# Mutating a nanobody against a DUF1488 domain-containing protein

The target is a DUF1488 domain-containing protein from Nitrobacteraceae, possibly a single domain of it: MVLAQGEFKTYDSDRDVVRFTMKNGDAEVPCAISTSAMDNLDSPIKVSESQREAQFMRLRPRIEERAARKILDAEFEGRPAGIILRSIDFRTSDKLHVA

The starting binder is a 126-residue nanobody (VHH): QVQLQESGGGLVQAGGSLTLSCAVSGLTISNANMGWFRQAPGKEREFVAAIFGTFRLTYYTDSVKGRFTISRDNAKNTVFLQMNSLKPEDTAVYYCAANENTRGRYYNRPDYYNYWGQGTQVTVSS

Predicted starting complex, target first:
């Protein structure tokens, strides 16, 4: 299995996700990340809807690393099946215990 | 009528190679999650390898990584397990299994799979 960078697909305002892909050879794995997850990663930067692609591109290494880990762990969900990233996917227990 | 038929088992010396085949009818393997399991006498059936049809993602148990390769031929609707560097502990009955659902987290559990073949014996002599 060889996972590689895919493509940005779209900002889906109805679902509040950015849709993108990861590649496994010539196959594409459909992925999405919530805009709230991106905003949390990008804090304190605030973006408008027209800036969601640019926001994705600057966060892309972190987004794709997390998507790859879900793929390796077979954490598929949705119909059709794919990877969905939410704010919880970028938290650790250490961050929750800081204070 | 989903049917899975394994073939290619046999007796081989340690260090040798075998290719197992699983011919599938009644479902399209490019849309299915396919797995190989094995069962040695007195042991529970254990996961060996899986291929997720939609994304061609492959998963292996640790003891076979680097030695075994799961693959498929969609035109023949057939799944393969290439087994290299065989060891006596690989001796088992090997089963092909299929699941048409796309939930993936449980691919290494036998109860994840809806359809099973009859099995093919692999015996690795020292």
């Amino acid at each position: 299995m060889v996972l590689a960078q895919g493509e940005f697909k779209t900002y889906d305002s109805d679902r509040d996700v950015v849709r993108f892909t990861m590649k496994n050879g010539d196959a594409e794995v459909p992925c999405a990340i919530s805009t709230s997850a991106m905003d949390n990663l990008d804090s304190p930067i605030k973006v408008s809807e027209s800036q969601r692609e640019a926001q994705f591109m600057r966060l892309r290494p972190r987004i794709e690393e997390r998507a790859a880990r879900k793929i390796l762990d077979a954490e598929f969900e949705g119909r059709p099946a794919g990877i969905i990233l939410r704010s919880i996917d970028f938290r650790t227990s250490d961050k929750l215990h800081v204070a | 009528q989903v049917q899975l038929q394994e073939s290619g088992g046999g007796l081989v010396q340690a260090g040798g190679s075998l290719t197992l085949s699983c011919a599938v009818s009644g479902l399209t393997i490019s849309n299915a999650n396919m797995g190989w399991f094995r069962q040695a006498p007195g042991k529970e059936r254990e996961f060996v390898a899986a291929i997720f049809g939609t994304f061609r993602l492959t998963y292996y148990t640790d003891s076979v990584k680097g030695r075994f390769t799961i693959s498929r031929d969609n035109a023949k609707n057939t799944v393969f397990l290439q087994m290299n560097s065989l060891k006596p502990e690989d001796t088992a009955v090997y089963y092909c299994a299929a699941n048409e659902n796309t939930r993936g987290r449980y691919y290494n559990r036998p109860d994840y799979y809806n359809y099973w073949g009859q099995g093919t014996q692999v015996t690795v002599s020292s």

The site on the target includes M1 at the N-terminus, the strand and loop residues from N24 to P30, and a helix end at I71 to D73 that leads into a loop bearing A74, E75, F76 and A81. The nanobody meets it with CDR2 and CDR3. Numbering runs sequentially along each chain and follows no antibody scheme.

All structures and binding effects here are inferred by computation, not observed in experiments. Each design is built on and compared with the reference, meaning the best design so far. Mutations are always in the binder.

## 1. T102V

T102, in CDR3, only grazes the target's F76 and A81. With valine there, the design is level with the reference by the score, so the mutation is not kept.

V102 does settle against both target residues, as one might expect when a hydroxyl becomes a methyl beside a nonpolar patch. In this background, the closer contact brings no clear gain.

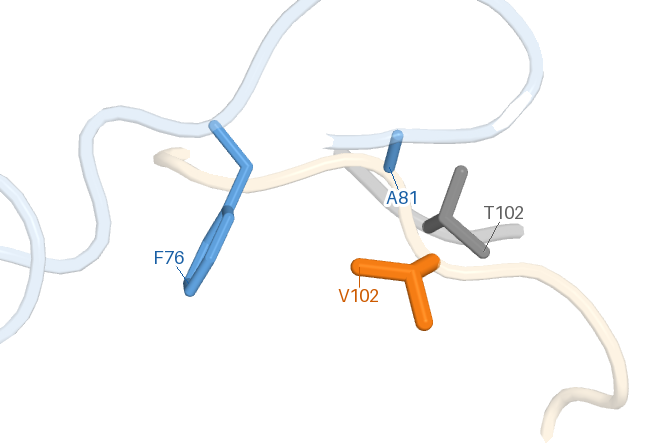
T102V near the target's F76 and A81, with the old side chain gray, the new one orange and target residues blue. Each close-up shows one of several predicted models, with close polar atoms joined by dashes; the text goes by what most predictions agree on, which may be fewer bonds.

## 2. F55A and R103N

F55, in CDR2, lies against the target's V29, P30, F76 and A81 and makes a backbone hydrogen bond to target N24. R103, in CDR3, has no lasting contact with the target. The double mutant is superior by the score and becomes the reference.

A55 retains the hydrogen bond and the V29 contact but gives up the rest, while N103 brushes the target's A74 and F76. Binder R56 loses its own backbone bond to target N24. Removing a bulky ring may let the loops sit more comfortably, but neither mutation can be credited separately.

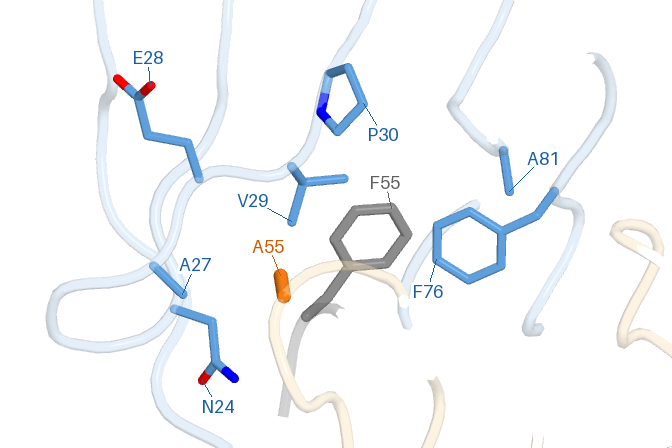
F55A beside the target's N24, V29, P30, F76 and A81.

## 3. N99S

N99 sits at the base of CDR3 and makes no steady contact with the target. Serine proves superior by the score and is carried forward.

S99 does not reach the target either, although binder L57 now touches target V29. A smaller residue could change how CDR3 is supported, but the contacts do not really explain the gain.

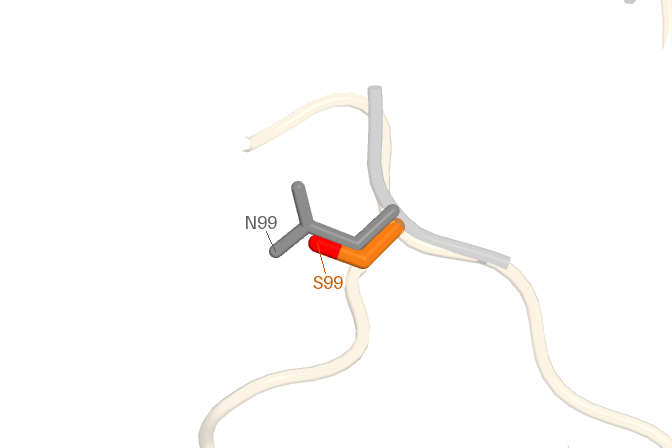
N99S, with no target residue close enough to be drawn.

## 4. T54V

T54, in CDR2, rests against the ring of target F76. By the score, the valine design is superior, and it takes over as the reference.

V54 keeps that contact, and neighbouring A55 picks up target A27. Valine has nearly the shape of threonine without the hydroxyl, so it probably suits an aromatic surface that offers a polar group little in return.

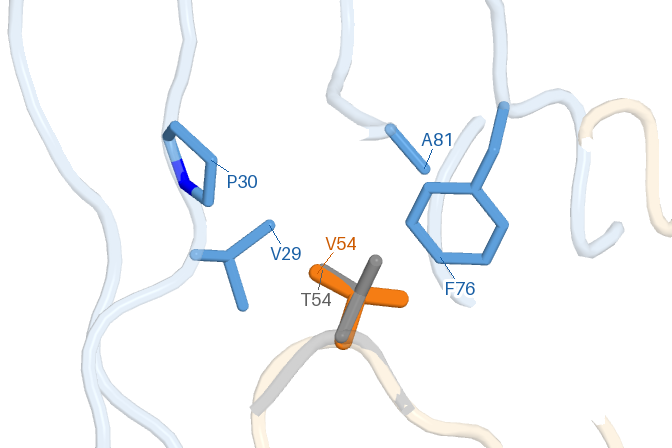
T54V with the target's V29, P30, F76 and A81.

## 5. R105F

R105, in CDR3, makes a backbone-to-backbone hydrogen bond with target A74. In the starting design it also forms a salt bridge with target E75, though not in the current reference. Phenylalanine is far inferior by the score and is discarded.

The variant cannot be placed on the target with confidence. Phenylalanine has the same backbone groups, so the side chain is the likely problem: a rigid, uncharged ring may be a poor match for the acidic surroundings of the target's D73 and E75.

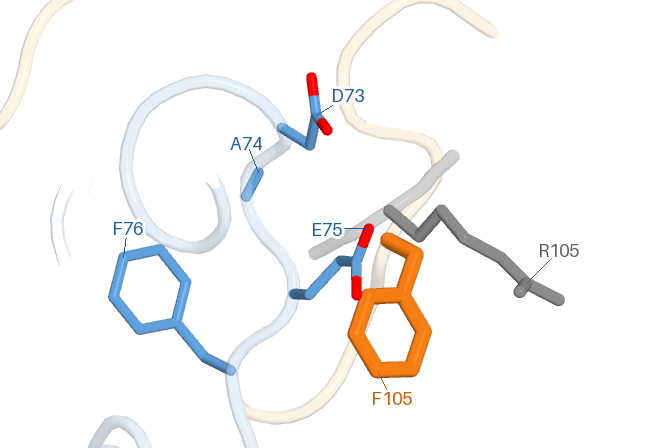
R105F laid onto the earlier design's pose, near the target's D73, A74, E75 and F76.

## 6. Y107S

Y107, further along CDR3, leans on target A74. The serine design comes out far inferior by the score, and tyrosine stays.

No reliable binding pose emerges. Serine is presumably too short to cover the alanine's methyl group, and the lost ring may also have been bracing CDR3. A residue with a modest footprint on the target can still matter a great deal.

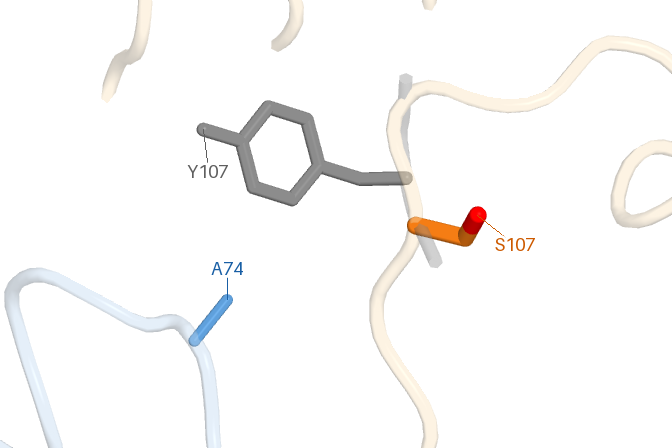
Y107S laid onto the earlier design's pose, beside target A74.

## 7. L57Y and G104E

L57, in CDR2, nestles among the target's M1, N24, V29, I71 and F76. G104, in CDR3, hydrogen-bonds to target A74, backbone to backbone. Together the mutations give a design far inferior by the score, and neither is kept.

The position of the binder becomes uncertain. Tyrosine may be too large for the leucine's niche, and glutamate adds bulk and negative charge near an acidic loop. Either or both could be responsible.

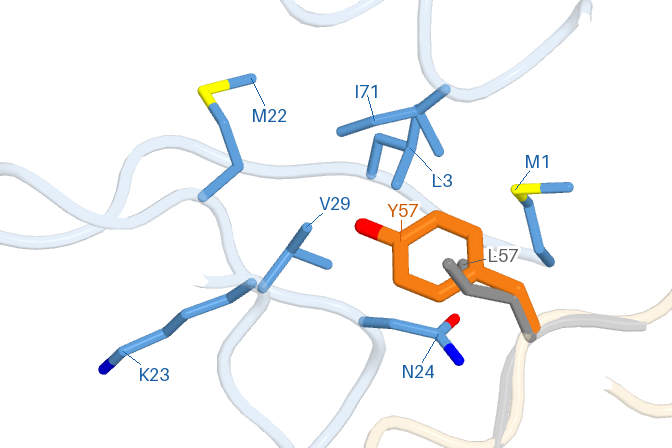
L57Y laid onto the earlier design's pose, among target residues including M1, L3, N24, V29 and I71.

## 8. A55Y

A55 touches the target's A27 and V29 and holds the backbone hydrogen bond to target N24. By the score, tyrosine is far inferior, so the reference keeps alanine.

Y55 preserves the N24 bond, spreads over the target's V29, P30, F76 and A81 much as the original phenylalanine did, and adds a hydrogen bond to the backbone of A81. Meanwhile, binder V54 loses target F76. A ring at 55 may compete with its neighbour for that surface. This fits design 2, and it shows that more contacts need not mean stronger predicted binding.

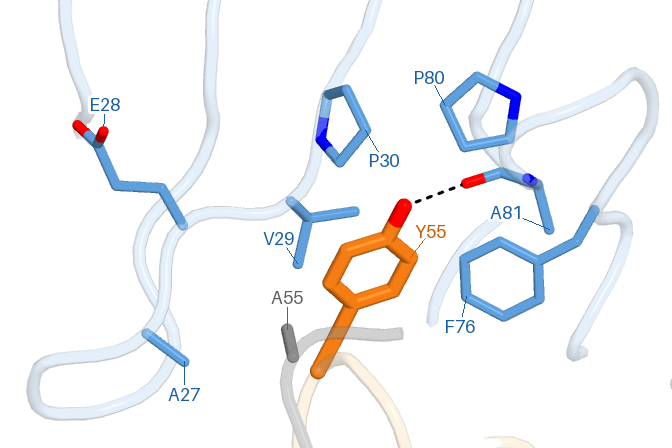
A55Y against target residues including V29, P30, F76 and A81.

## 9. Y59D

Y59, in CDR2, covers the target's M1, L72 and A74 and hydrogen-bonds to the backbone of target I71. Aspartate leaves the design far inferior by the score and is dropped.

The modelled complex no longer has a dependable arrangement. Tyrosine offers a broad nonpolar face with a hydrogen-bonding tip. Aspartate probably cannot reach the same backbone site, and it brings a charge to a largely hydrophobic patch.

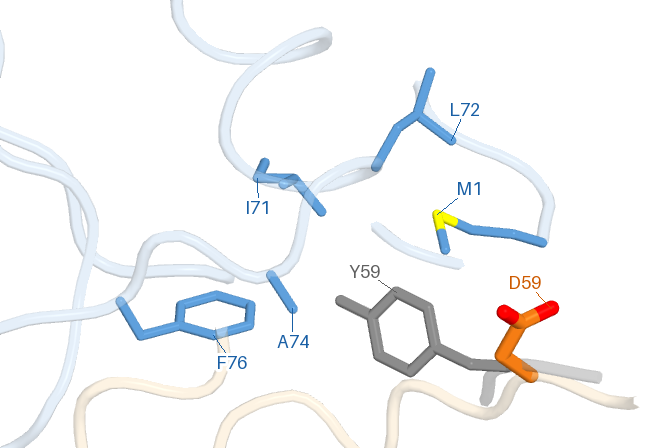
Y59D with the target's M1, I71, L72, A74 and F76.

## 10. T102V

The mutation from design 1 returns, now on a reference carrying T54V, F55A, N99S and R103N. Here T102 lightly brushes the target's F76, G78, R79 and A81. This time valine is superior by the score and joins the reference.

V102 fits against the target's F76, E77 and A81, and binder V54 also reaches A81. The two valines plausibly share the patch that F55 once covered, which could be why the mutation helps only now. With several differences between the backgrounds, that remains an inference.

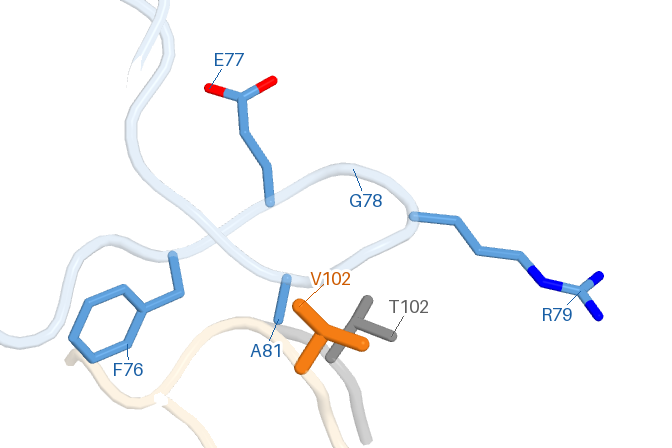
T102V beside the target loop from F76 to A81.

## 11. V102S

V102 is in contact with the target's F76, E77 and A81. Serine is inferior by the score, and valine remains.

S102 only skims the target's F76, G78 and A81, and binder V54 loses A81. Serine and threonine both make loose contact here, which suggests that a branched, fully nonpolar side chain fills this spot best among those tried.

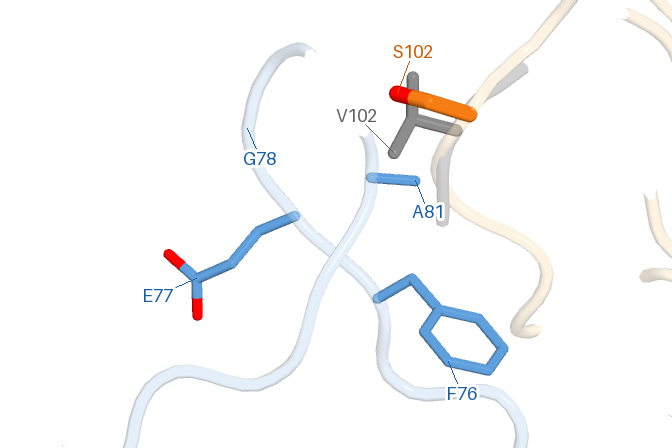
V102S near the target's F76, E77, G78 and A81.

## 12. N103V

N103 makes only glancing contact with the target's A74, E75 and F76. The score puts the valine design far below the reference, so it is set aside.

V103 has no steady partner on the target, and the effects spread. Binder G104 loses its backbone bond to target A74, V102 loses target E77, and V54 loses target A81, although R105 gains contact with target E75. Asparagine tolerates turn conformations that β-branched valine disfavours, so position 103 probably acts through the shape of CDR3.

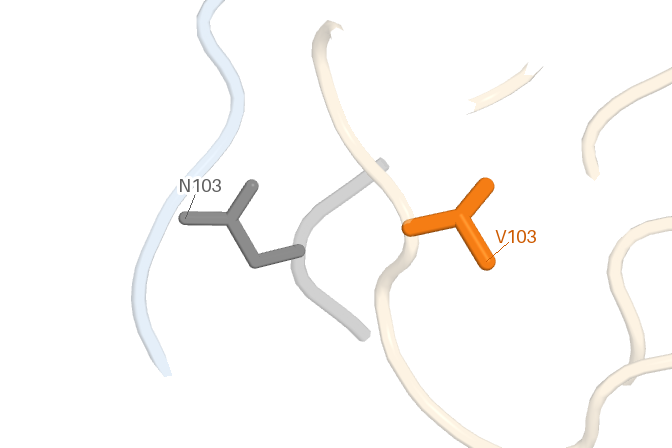
N103V, with the old binder laid onto the new pose and no target residue close enough to be drawn.

## 13. R56I

R56, in CDR2, forms a salt bridge with target D26. With isoleucine, the design is inferior by the score and is not adopted.

I56 makes a backbone hydrogen bond to target N24, and binder R105 regains its salt bridge with target E75. These apparently do not make up for leaving D26 without its positively charged partner.

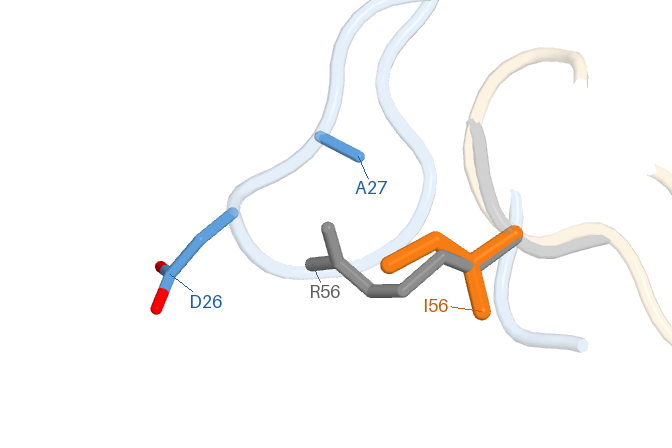
R56I next to the target's D26 and A27.

## 14. G104A

G104 is tied to target A74 by a hydrogen bond between their backbones. The alanine design is far inferior by the score, so glycine stays.

A104 just grazes A74, and the bond is gone. Binder V102 comes away from the target's F76 and A81, and V54 also loses A81. The loop probably needs glycine's close approach or its unusual backbone angles. If a methyl is too much, G104E could have been enough to undo design 7, though that does not clear L57Y.

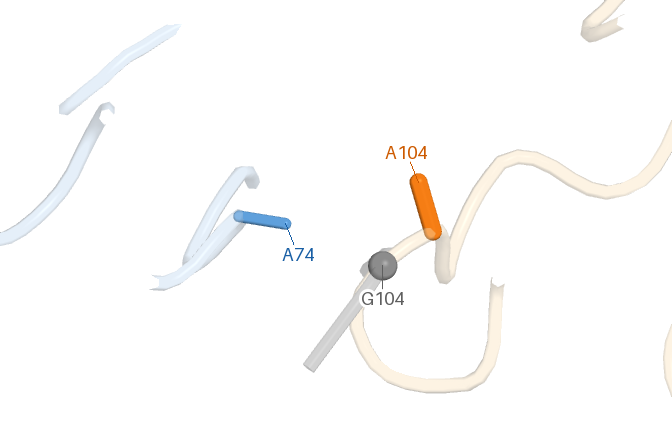
G104A beside target A74.

## 15. R105K

R105 contributes the other CDR3 backbone hydrogen bond to target A74. Lysine ties with the reference by the score, and arginine is retained.

K105 makes the same bond. Taken with design 5, this suggests that a flexible, positively charged side chain suits the position and that arginine's guanidinium group is not specifically needed.

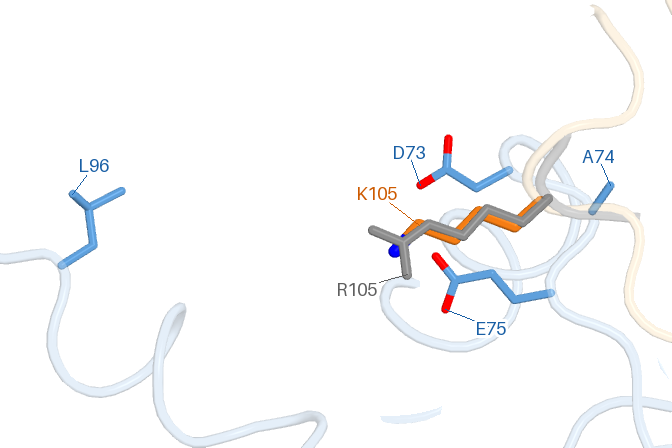
R105K near the target's D73, A74, E75 and L96.

## 16. T58H

T58 lies between L57 and Y59 in CDR2 and has only marginal contact with target M1. Histidine turns out inferior by the score and is not kept.

H58 touches M1 just as lightly, so the contacts do not explain the loss. Threonine's preference for extended backbone might help position its two neighbours.

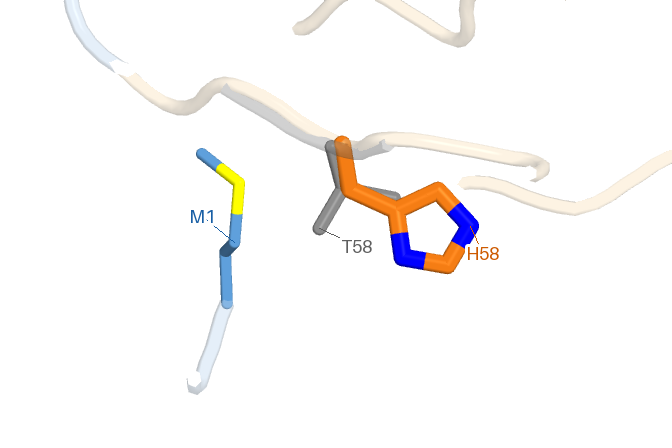
T58H near target M1.

## What the target wants

The best design overall is design 10, which carries T54V, F55A, N99S, T102V and R103N. It is far superior to the start by the score, and its interface is predicted with confidence.

Its sequence is: QVQLQESGGGLVQAGGSLTLSCAVSGLTISNANMGWFRQAPGKEREFVAAIFGVARLTYYTDSVKGRFTISRDNAKNTVFLQMNSLKPEDTAVYYCAASENVNGRYYNRPDYYNYWGQGTQVTVSS

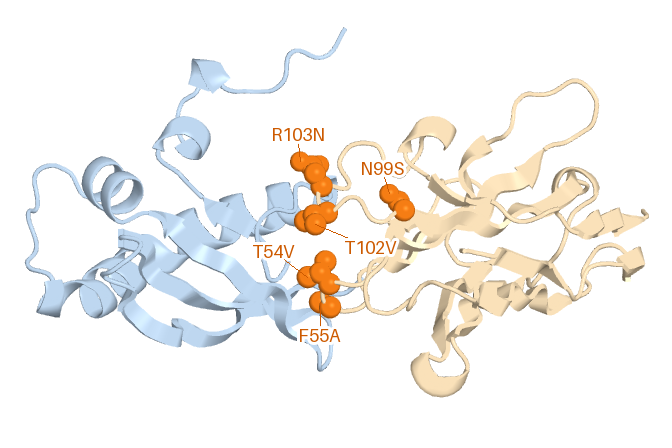
The final complex, with the target pale blue, the binder pale orange and the side chains that differ from the start as orange spheres.

The predictions favor a binder that surrounds the target's A74 and F76. Compact hydrophobic residues at binder positions 54 and 102, valine in both cases, cover target F76 and A81. A small residue at 55 appears to leave them room while its backbone bonds to target N24. Tyrosines at 59 and 107 lie against target A74, with Y59 also bonding to the backbone of target I71. Binder F52 and L57 complete the nonpolar surface, though F52 is never mutated and L57 never alone.

CDR3 seems to depend as much on shape as on side-chain contact. The predictions favor serine at 99, asparagine at 103 and glycine at 104, with the backbones of 104 and 105 bonding to target A74. They also favor positive charge near the target's acidic residues: arginine at 56 for D26, and arginine or lysine at 105 near E75.

By the same predictions, the things to avoid are a bulky ring at 55 or 105, a side chain at 104, valine at 103, histidine at 58, loss of the charge at 56, and small polar replacements at 59, 102 or 107.